# Designing a nanobody against a Pontiella SET domain

The target is a SET domain-containing protein from Pontiella, possibly just one domain of it: MPNMHKLEVRDSRIHGKGVYAIEPIDKGAKIGTYHGHRTEEDDTYVLWVTDEDGVEYGVNGYTNLKFLNHSCEPNAEFDGEELHALRAIDPGDEITFHYGNLFVEWLESEK

The starting nanobody, numbered sequentially along its chain: DVQLVESGGGLVQPGGSLRLSCAASESKFDPNQGAWYRQGPGEQRELVAVIAPGSITFYADSVKGRFTISRDNAKNMVYLLMSNLRPEDTAVYYCNRGSDLPWGQGTQVTVSS

Computed backbone of the complex, before any changes:
């Protein structure tokens, strides 16, 4: 199964498409896994992961999670390839994670 | 311990191209992040390009369409391909990989006839 919870991709109020919960998700729950083909080459939708041994690899995603948008106050975060809820997520909420401090700086520079 | 090392700068004529490279001395950086900044004489450092998770890229308006950020995580490298260079691109260029690492020495790009 690509994801643990029922999710939906819709037009986002944040940017482009976004990932939405269609059922309640408890704080700390595994929302899903960023499923994809492992790769050493970067490309669109490649998420980079560091394993327990410090080895980096890319996952070229093919599931709904490739549409996840950024938030500075996200409700989810990745642990490796797994996406986990940082707090309870209600049906209809957009699921977001933090893209990193450099992207935040980019957003601030656009204002 | 970990340092960012920028290279690939130089003197180039207007309309020319350069490829900048960013290396970390160790692999302790965020592999999903990369950015390039530049600082002209007497100016503050400004962000010119960002690469984010999923290889989504963003550019300052002044360089959009001319610069391309990319990364090769197998080599622990981030690149900036600069095309159609202009005199106003003259600056010291710096990279960042999404960590609290100190700024590197930068690499000088000079665009002059």
């Amino acid at each position: 199964m690509p994801n643990m919870h029922k999710l939906e991709v819709r037009d986002s109020r944040i940017h482009g498409k976004g990932v939405y919960a269609i059922e309640p998700i408890d704080k700390g729950a595994k929302i899903g896994t960023y499923h994809g083909h492992r790769t050493e080459e970067d490309d669109t939708y490649v998420l980079w992961v560091t394993d327990e041994d410090g080895v980096e690899y890319g996952v070229n995603g093919y599931t709904n999670l490739k549409f996840l948008n950024h938030s500075c106050e996200p409700n989810a975060e990745f642990d490796g390839e797994e996406l986990h809820a940082l707090r309870a997520i209600d049906p209809g909420d957009e699921i977001t994670f933090h893209y990193g401090n450099l992207f935040v700086e980019w957003l601030e520079s656009e204002k | 311990d970990v340092q960012l090392v920028e290279s690939g700068g130089g003197l180039v004529q207007p309309g020319g191209s350069l490829r900048l490279s960013c290396a970390a001395s160790e692999s302790k950086f965020d592999p999903n992040q990369g950015a390039w900044y530049r600082q002209g004489p007497g100016e503050q450092r400004e962000l010119v390009a960002v690469i984010a998770p999923g290889s989504i890229t963003f550019y300052a308006d002044s360089v959009k369409g001319r610069f391309t950020i990319s990364r090769d995580n197998a080599k622990n490298m981030v690149y900036l391909l600069m095309s159609n260079l202009r005199p106003e691109d003259t600056a010291v260029y710096y990279c960042n990989r999404g960590s609290d690492l100190p700024w590197g020495q930068g690499t000088q790009v000079t665009v002059s006839s």

All structures and binding effects here are computed, and none is measured.

## CDR1 and CDR2 along the target's Trp48 strand

What does P31Y/S55R do to the starting design, our first reference? Pro31 in CDR1 rests on the target's Trp48 and Glu56, while Ser55 in CDR2 hydrogen-bonds to Asp42 and the backbone of Asp43. The mutant is expected to be a weaker binder. Tyr31 finds no stable partner, and Arg55 trades the hydrogen bonds for contact with the target's Tyr34. Either loss could be responsible.

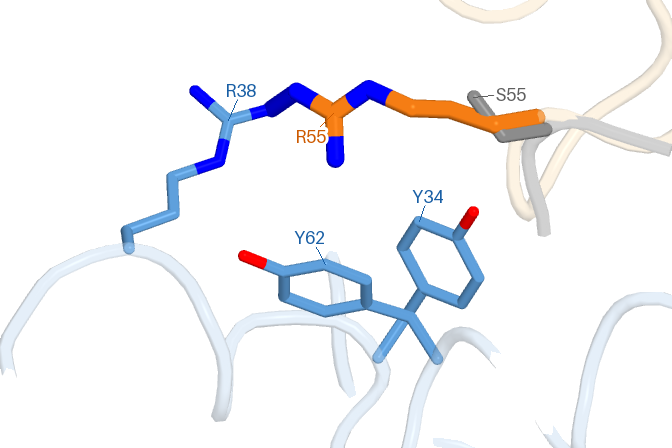
S55R near target Tyr34, Arg38 and Tyr62, with the old binder overlaid on the new pose (old side chain gray, new orange, target blue). Throughout, dashed lines are the polar contacts of just the one model drawn; the text goes by what most predictions agree on, which may be fewer bonds.

How does N32D fare? Asn32 in CDR1 lies against the target's Trp48 and hydrogen-bonds to its backbone. The predicted effect is negative. Asp32 only grazes Trp48, and the binder's Gly54 loses its backbone bonds to Tyr45 and Val46. Aspartate lacks asparagine's hydrogen-bond donor, which may explain the loosened grip.

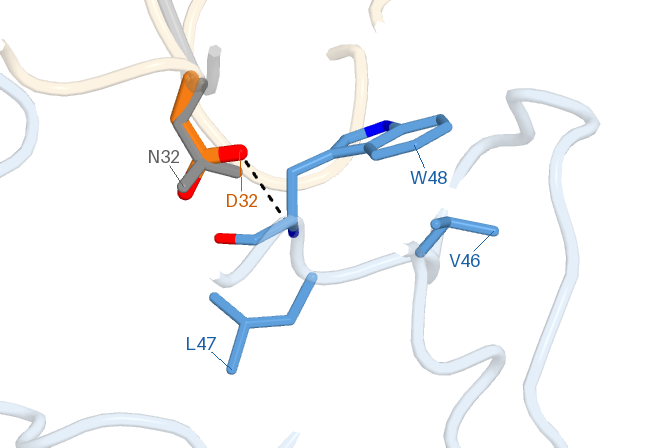
N32D beside target Val46, Leu47 and Trp48.

What about P31L, at the proline touching the target's Trp48 and Glu56? Predicted binding is essentially unchanged. Leucine keeps both contacts, so the proline ring seems dispensable. Elsewhere, the binder's Asn96 slips off Leu102.

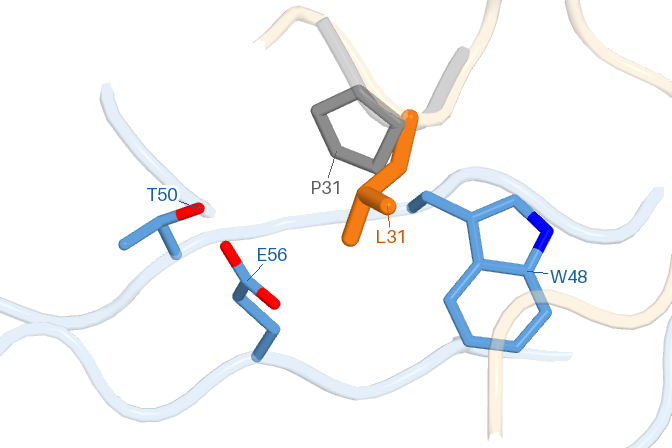
P31L with target Trp48, Thr50 and Glu56.

## The face against the target's Leu102–Trp106 helix

Does F58Y matter, given that Phe58 in CDR2 sits on the target's Phe103 and Trp106? The replacement is computed to be neutral. Tyrosine touches the same rings, and its hydroxyl gains no hydrogen bond to the target.

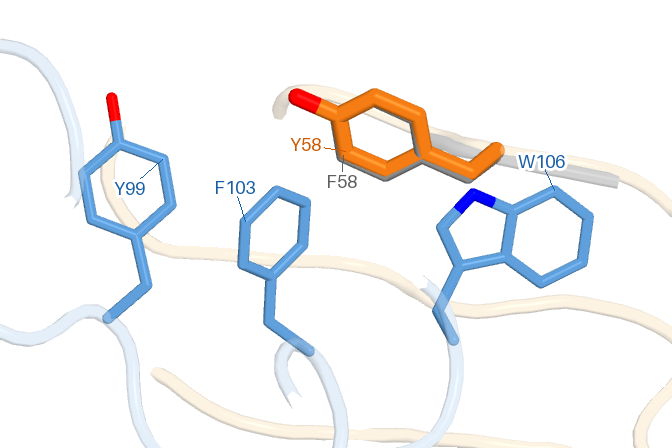
F58Y with target Tyr99, Phe103 and Trp106.

What comes of I51L/N96R? Ile51 in CDR2 brushes the target's Asp42, and Asn96 in CDR3 leans on Leu102. The mutant is expected to bind about as well as the reference. Leu51 has no lasting target contact, while Arg96 still meets Leu102 but finds no partner for its charge.

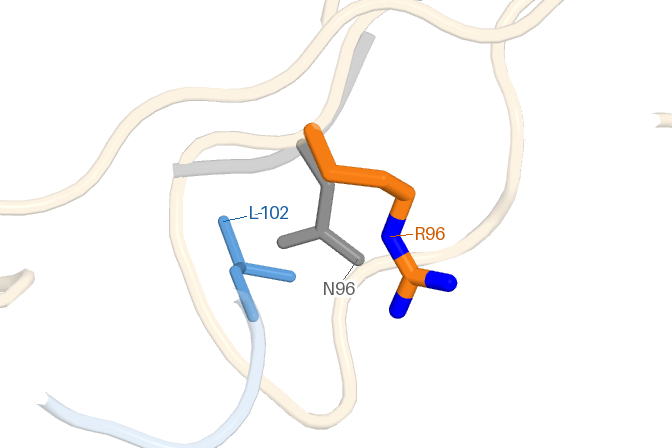
N96R beside target Leu102.

And Y59V, at a CDR2 tyrosine that just reaches the target's Trp106? The prediction hardly moves. Valine's contact is equally marginal, suggesting that this ring contributes little to the interface.

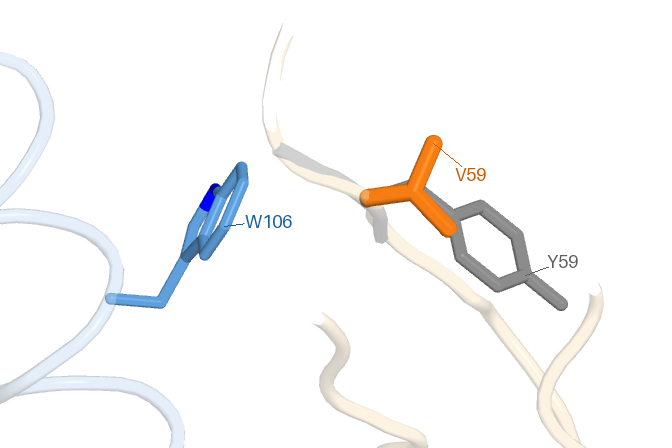
Y59V beside target Trp106.

What if F58H puts histidine where phenylalanine meets the target's Phe103 and Trp106? The predicted effect is negligible. His58 keeps both contacts, and the binder's Ala52 gains one with Phe103, though Ser55 loses its hydrogen bonds. Position 58 appears to accept several kinds of flat ring.

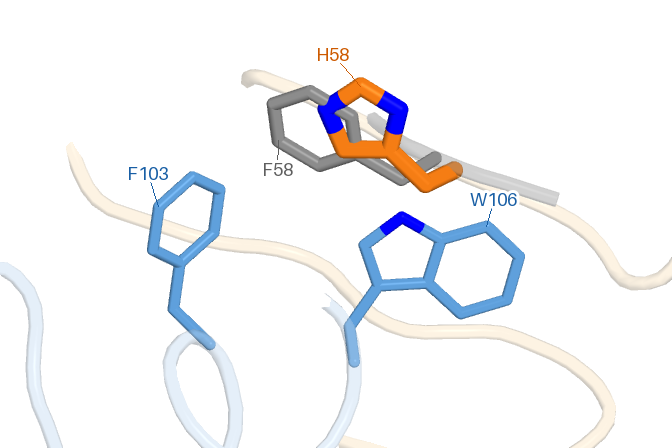
F58H with target Phe103 and Trp106.

How does F58H/R97E compare? It pairs that ring replacement with a charge reversal at CDR3's Arg97, which skims the target's Leu102. The pair is computed to be unfavorable. His58 behaves as before, and Glu97 still skims Leu102. Since F58H alone is neutral, suspicion falls on R97E. The contacts offer no explanation, though repulsion from this acidic target is plausible.

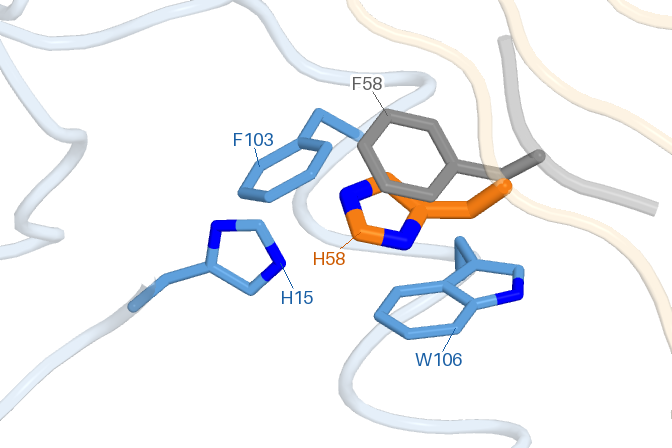
F58H in the double mutant, with target His15, Phe103 and Trp106.

## Where CDR1 and CDR2 meet the target's loops

What happens with G34I/P53F? Gly34 in CDR1 lightly touches the target's Leu102, and Pro53 in CDR2 nestles against Phe97 and Tyr99. This mutant is expected to be a much weaker binder. The prediction cannot place it reliably on the target, so its contacts are unknown. Added bulk at either position could disturb the fit or the nanobody's own fold.

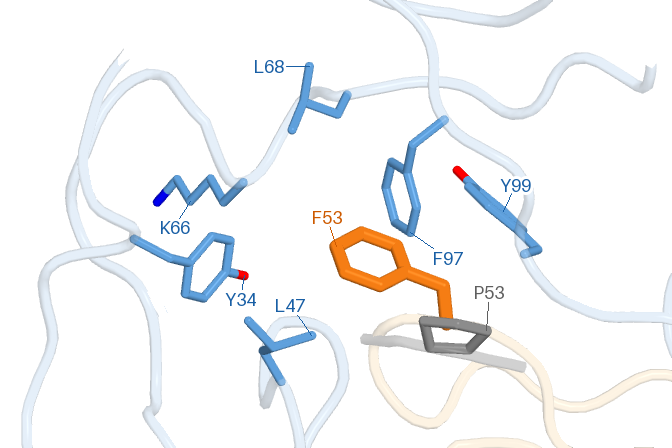
P53F among target Tyr34, Leu47, Lys66, Leu68, Phe97 and Tyr99.

What about A35W/S55Y? Ala35 in CDR1 touches the target's Leu102, and Ser55 bonds to Asp42 and Asp43. The predicted effect is strongly negative, and no trustworthy binding arrangement emerges. Two large rings replace small side chains, so crowding is a reasonable guess, but neither can be singled out.

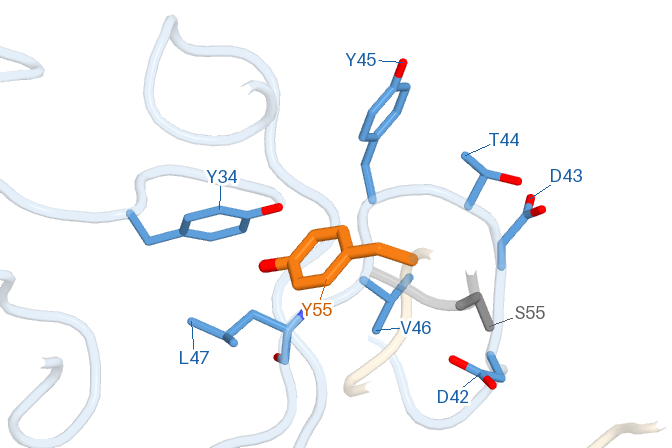
S55Y overlaid on the reference's pose, with target Tyr34 and the stretch from Asp42 to Leu47.

Does F29D/I51L shift anything? Phe29 in CDR1 has only glancing contact with the target's Glu56, as does Ile51 with Asp42. Computed binding stays about level. Asp29 makes no persistent contact, Leu51 grazes Asp42, and the framework's Arg71 no longer packs against that aspartate. Both replaced positions look peripheral.

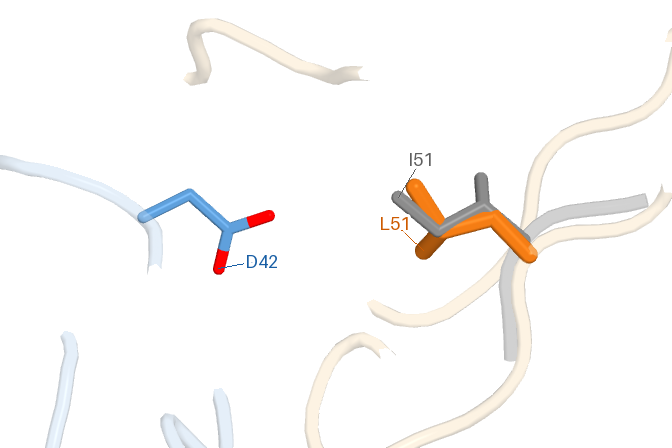
I51L beside target Asp42.

How does G54L fare, at the CDR2 glycine whose backbone bonds to the backbones of the target's Tyr45 and Val46? The mutant is expected to be a stronger binder and becomes the reference. Leu54 keeps both bonds and reaches the target's Tyr34, Leu47 and Lys66. It probably fills a largely hydrophobic space that glycine leaves empty.

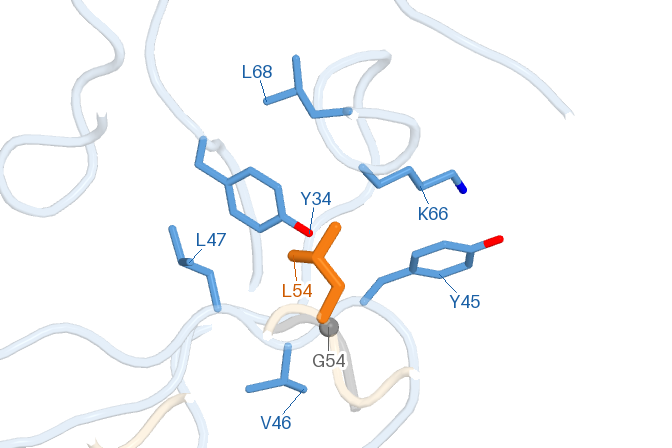
G54L among target Tyr34, Tyr45, Val46, Leu47, Lys66 and Leu68.

With Leu54 in place, what does P53N/I56K do? In CDR2, Pro53 contacts the target's Phe97 and Tyr99, and Ile56 contacts Tyr99. The pair is computed to be favorable, making this mutant the reference. Asn53 keeps proline's partners, while Lys56 lies along Tyr45 and Tyr99 and hydrogen-bonds to Tyr99 and the Leu68 backbone. The binder's Ala52 also gains Phe103, and Ser55 bonds to the Val46 backbone. Lysine's long stem and donor tip seem well suited here, but neither replacement is tested alone.

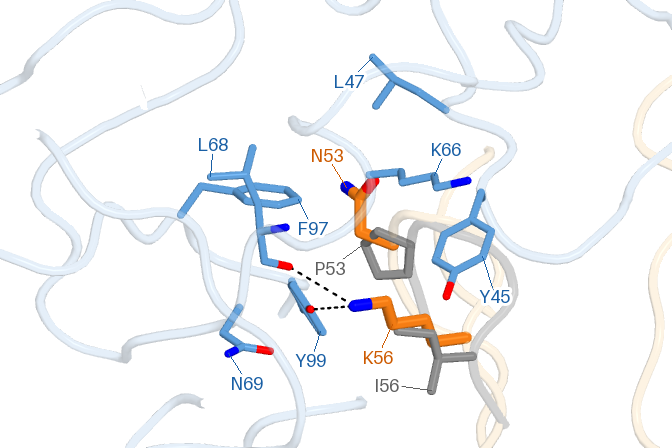
P53N/I56K with target Tyr45, Leu47, Lys66, Leu68, Asn69, Phe97 and Tyr99.

What does S55R do by itself on this reference, where Ser55 bonds to the target's Asp42 and the backbones of Asp43 and Val46? Its predicted effect is negative. Arg55 lies across Asp42, Asp43 and Thr44, with a salt bridge to Asp43 and a hydrogen bond to Thr44, but serine's bonds are gone. A compact hydroxyl apparently fits this loop better than a long side chain, even one of complementary charge.

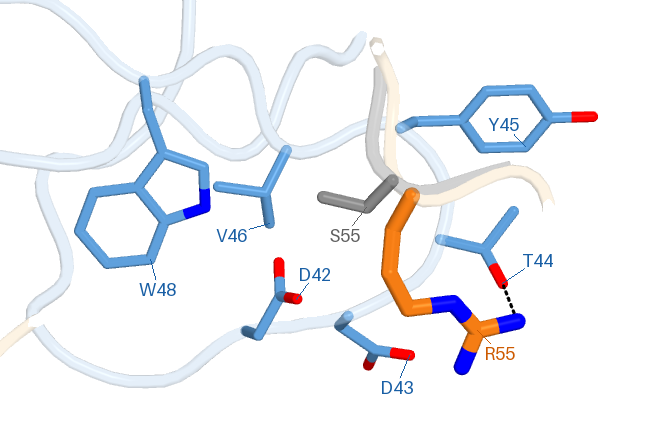
S55R with target Asp42, Asp43, Thr44, Tyr45, Val46 and Trp48.

What of A35P/N53D, where Ala35 meets the target's Leu102 and Asn53 meets Phe97 and Tyr99? The combination is computed to be highly unfavorable. Both new residues keep those partners, but the binder's Gln33 loses its bond to the Asn101 backbone, and Asn96 leaves Leu102. Proline may distort its strand, or aspartate's charge may be costly beside aromatic rings.

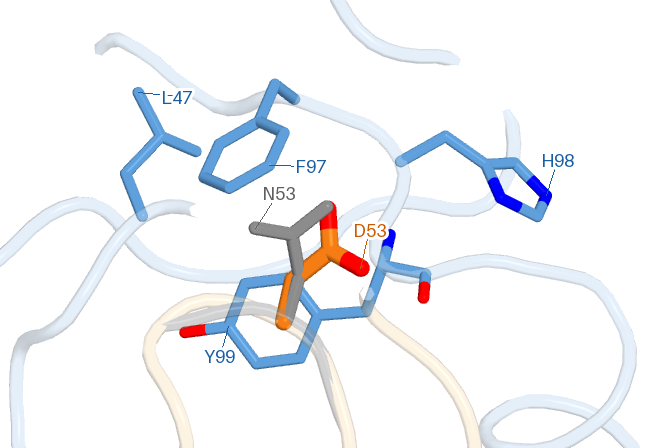
N53D with target Leu47, Phe97, His98 and Tyr99.

How does N32F/A52Y compare? Asn32 touches the target's Trp48 and bonds to its backbone, while Ala52 in CDR2 sits against Tyr99 and Phe103. A far weaker binder is expected. Phe32 contacts Trp48, Val49 and Glu56 without the hydrogen bond, and Tyr52 keeps only Tyr99. The binder's Pro31 loses both partners, Lys28 reaches Glu56, and Asn53 moves from Phe97 to the target's Leu47 and Trp48 backbone. The larger rings seem to push both loops out of position.

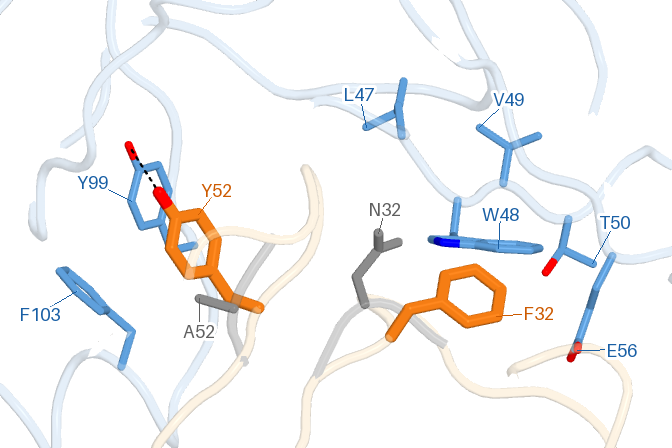
N32F/A52Y with target Leu47, Trp48, Val49, Thr50, Glu56, Tyr99 and Phe103.

## The whole interface

The best design carries P53N/G54L/I56K. It has a confidently modelled interface and is expected to be a much stronger binder than the start: DVQLVESGGGLVQPGGSLRLSCAASESKFDPNQGAWYRQGPGEQRELVAVIANLSKTFYADSVKGRFTISRDNAKNMVYLLMSNLRPEDTAVYYCNRGSDLPWGQGTQVTVSS

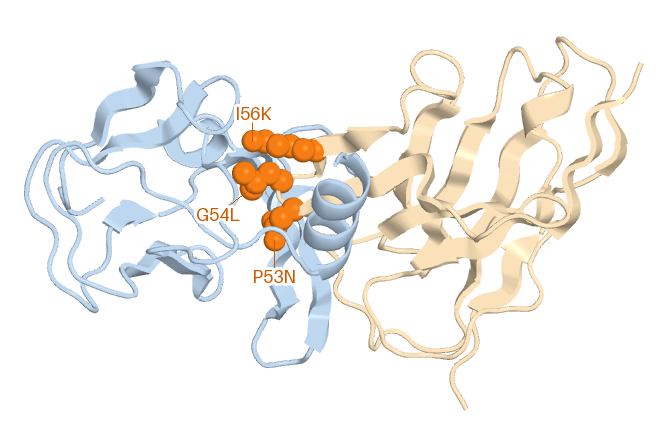
The final complex, with the target pale blue, the binder pale orange and the replaced side chains as orange spheres.

The predicted gains come from CDR2. The predictions favor leucine at binder position 54, which in the final model touches the target's Tyr34, Leu47, Lys66 and Phe97 and keeps its backbone bond to Tyr45. They also favor Asn53 and Lys56 as a pair around the target's Tyr99. Position 55 does best with a small hydrogen-bonding serine, beside the salt bridge from the binder's Arg71 to the target's Asp42.

At the target's Trp48, the predictions favor Asn32's neutral amide and accept proline or leucine at binder position 31. Along the target's helix, position 58 accepts phenylalanine, tyrosine or histidine. The binder's Gln33, Tyr37, Leu47 and Val50 also hold this face in the model, though none is varied.

The predictions argue against arginine at binder position 55, aspartate at 32 and probably glutamate at 97. Large side chains at 32, 34, 35, 52 or 53, a tyrosine at 31 or 55, proline at 35 and aspartate at 53 also call for caution, although each is seen only alongside another replacement.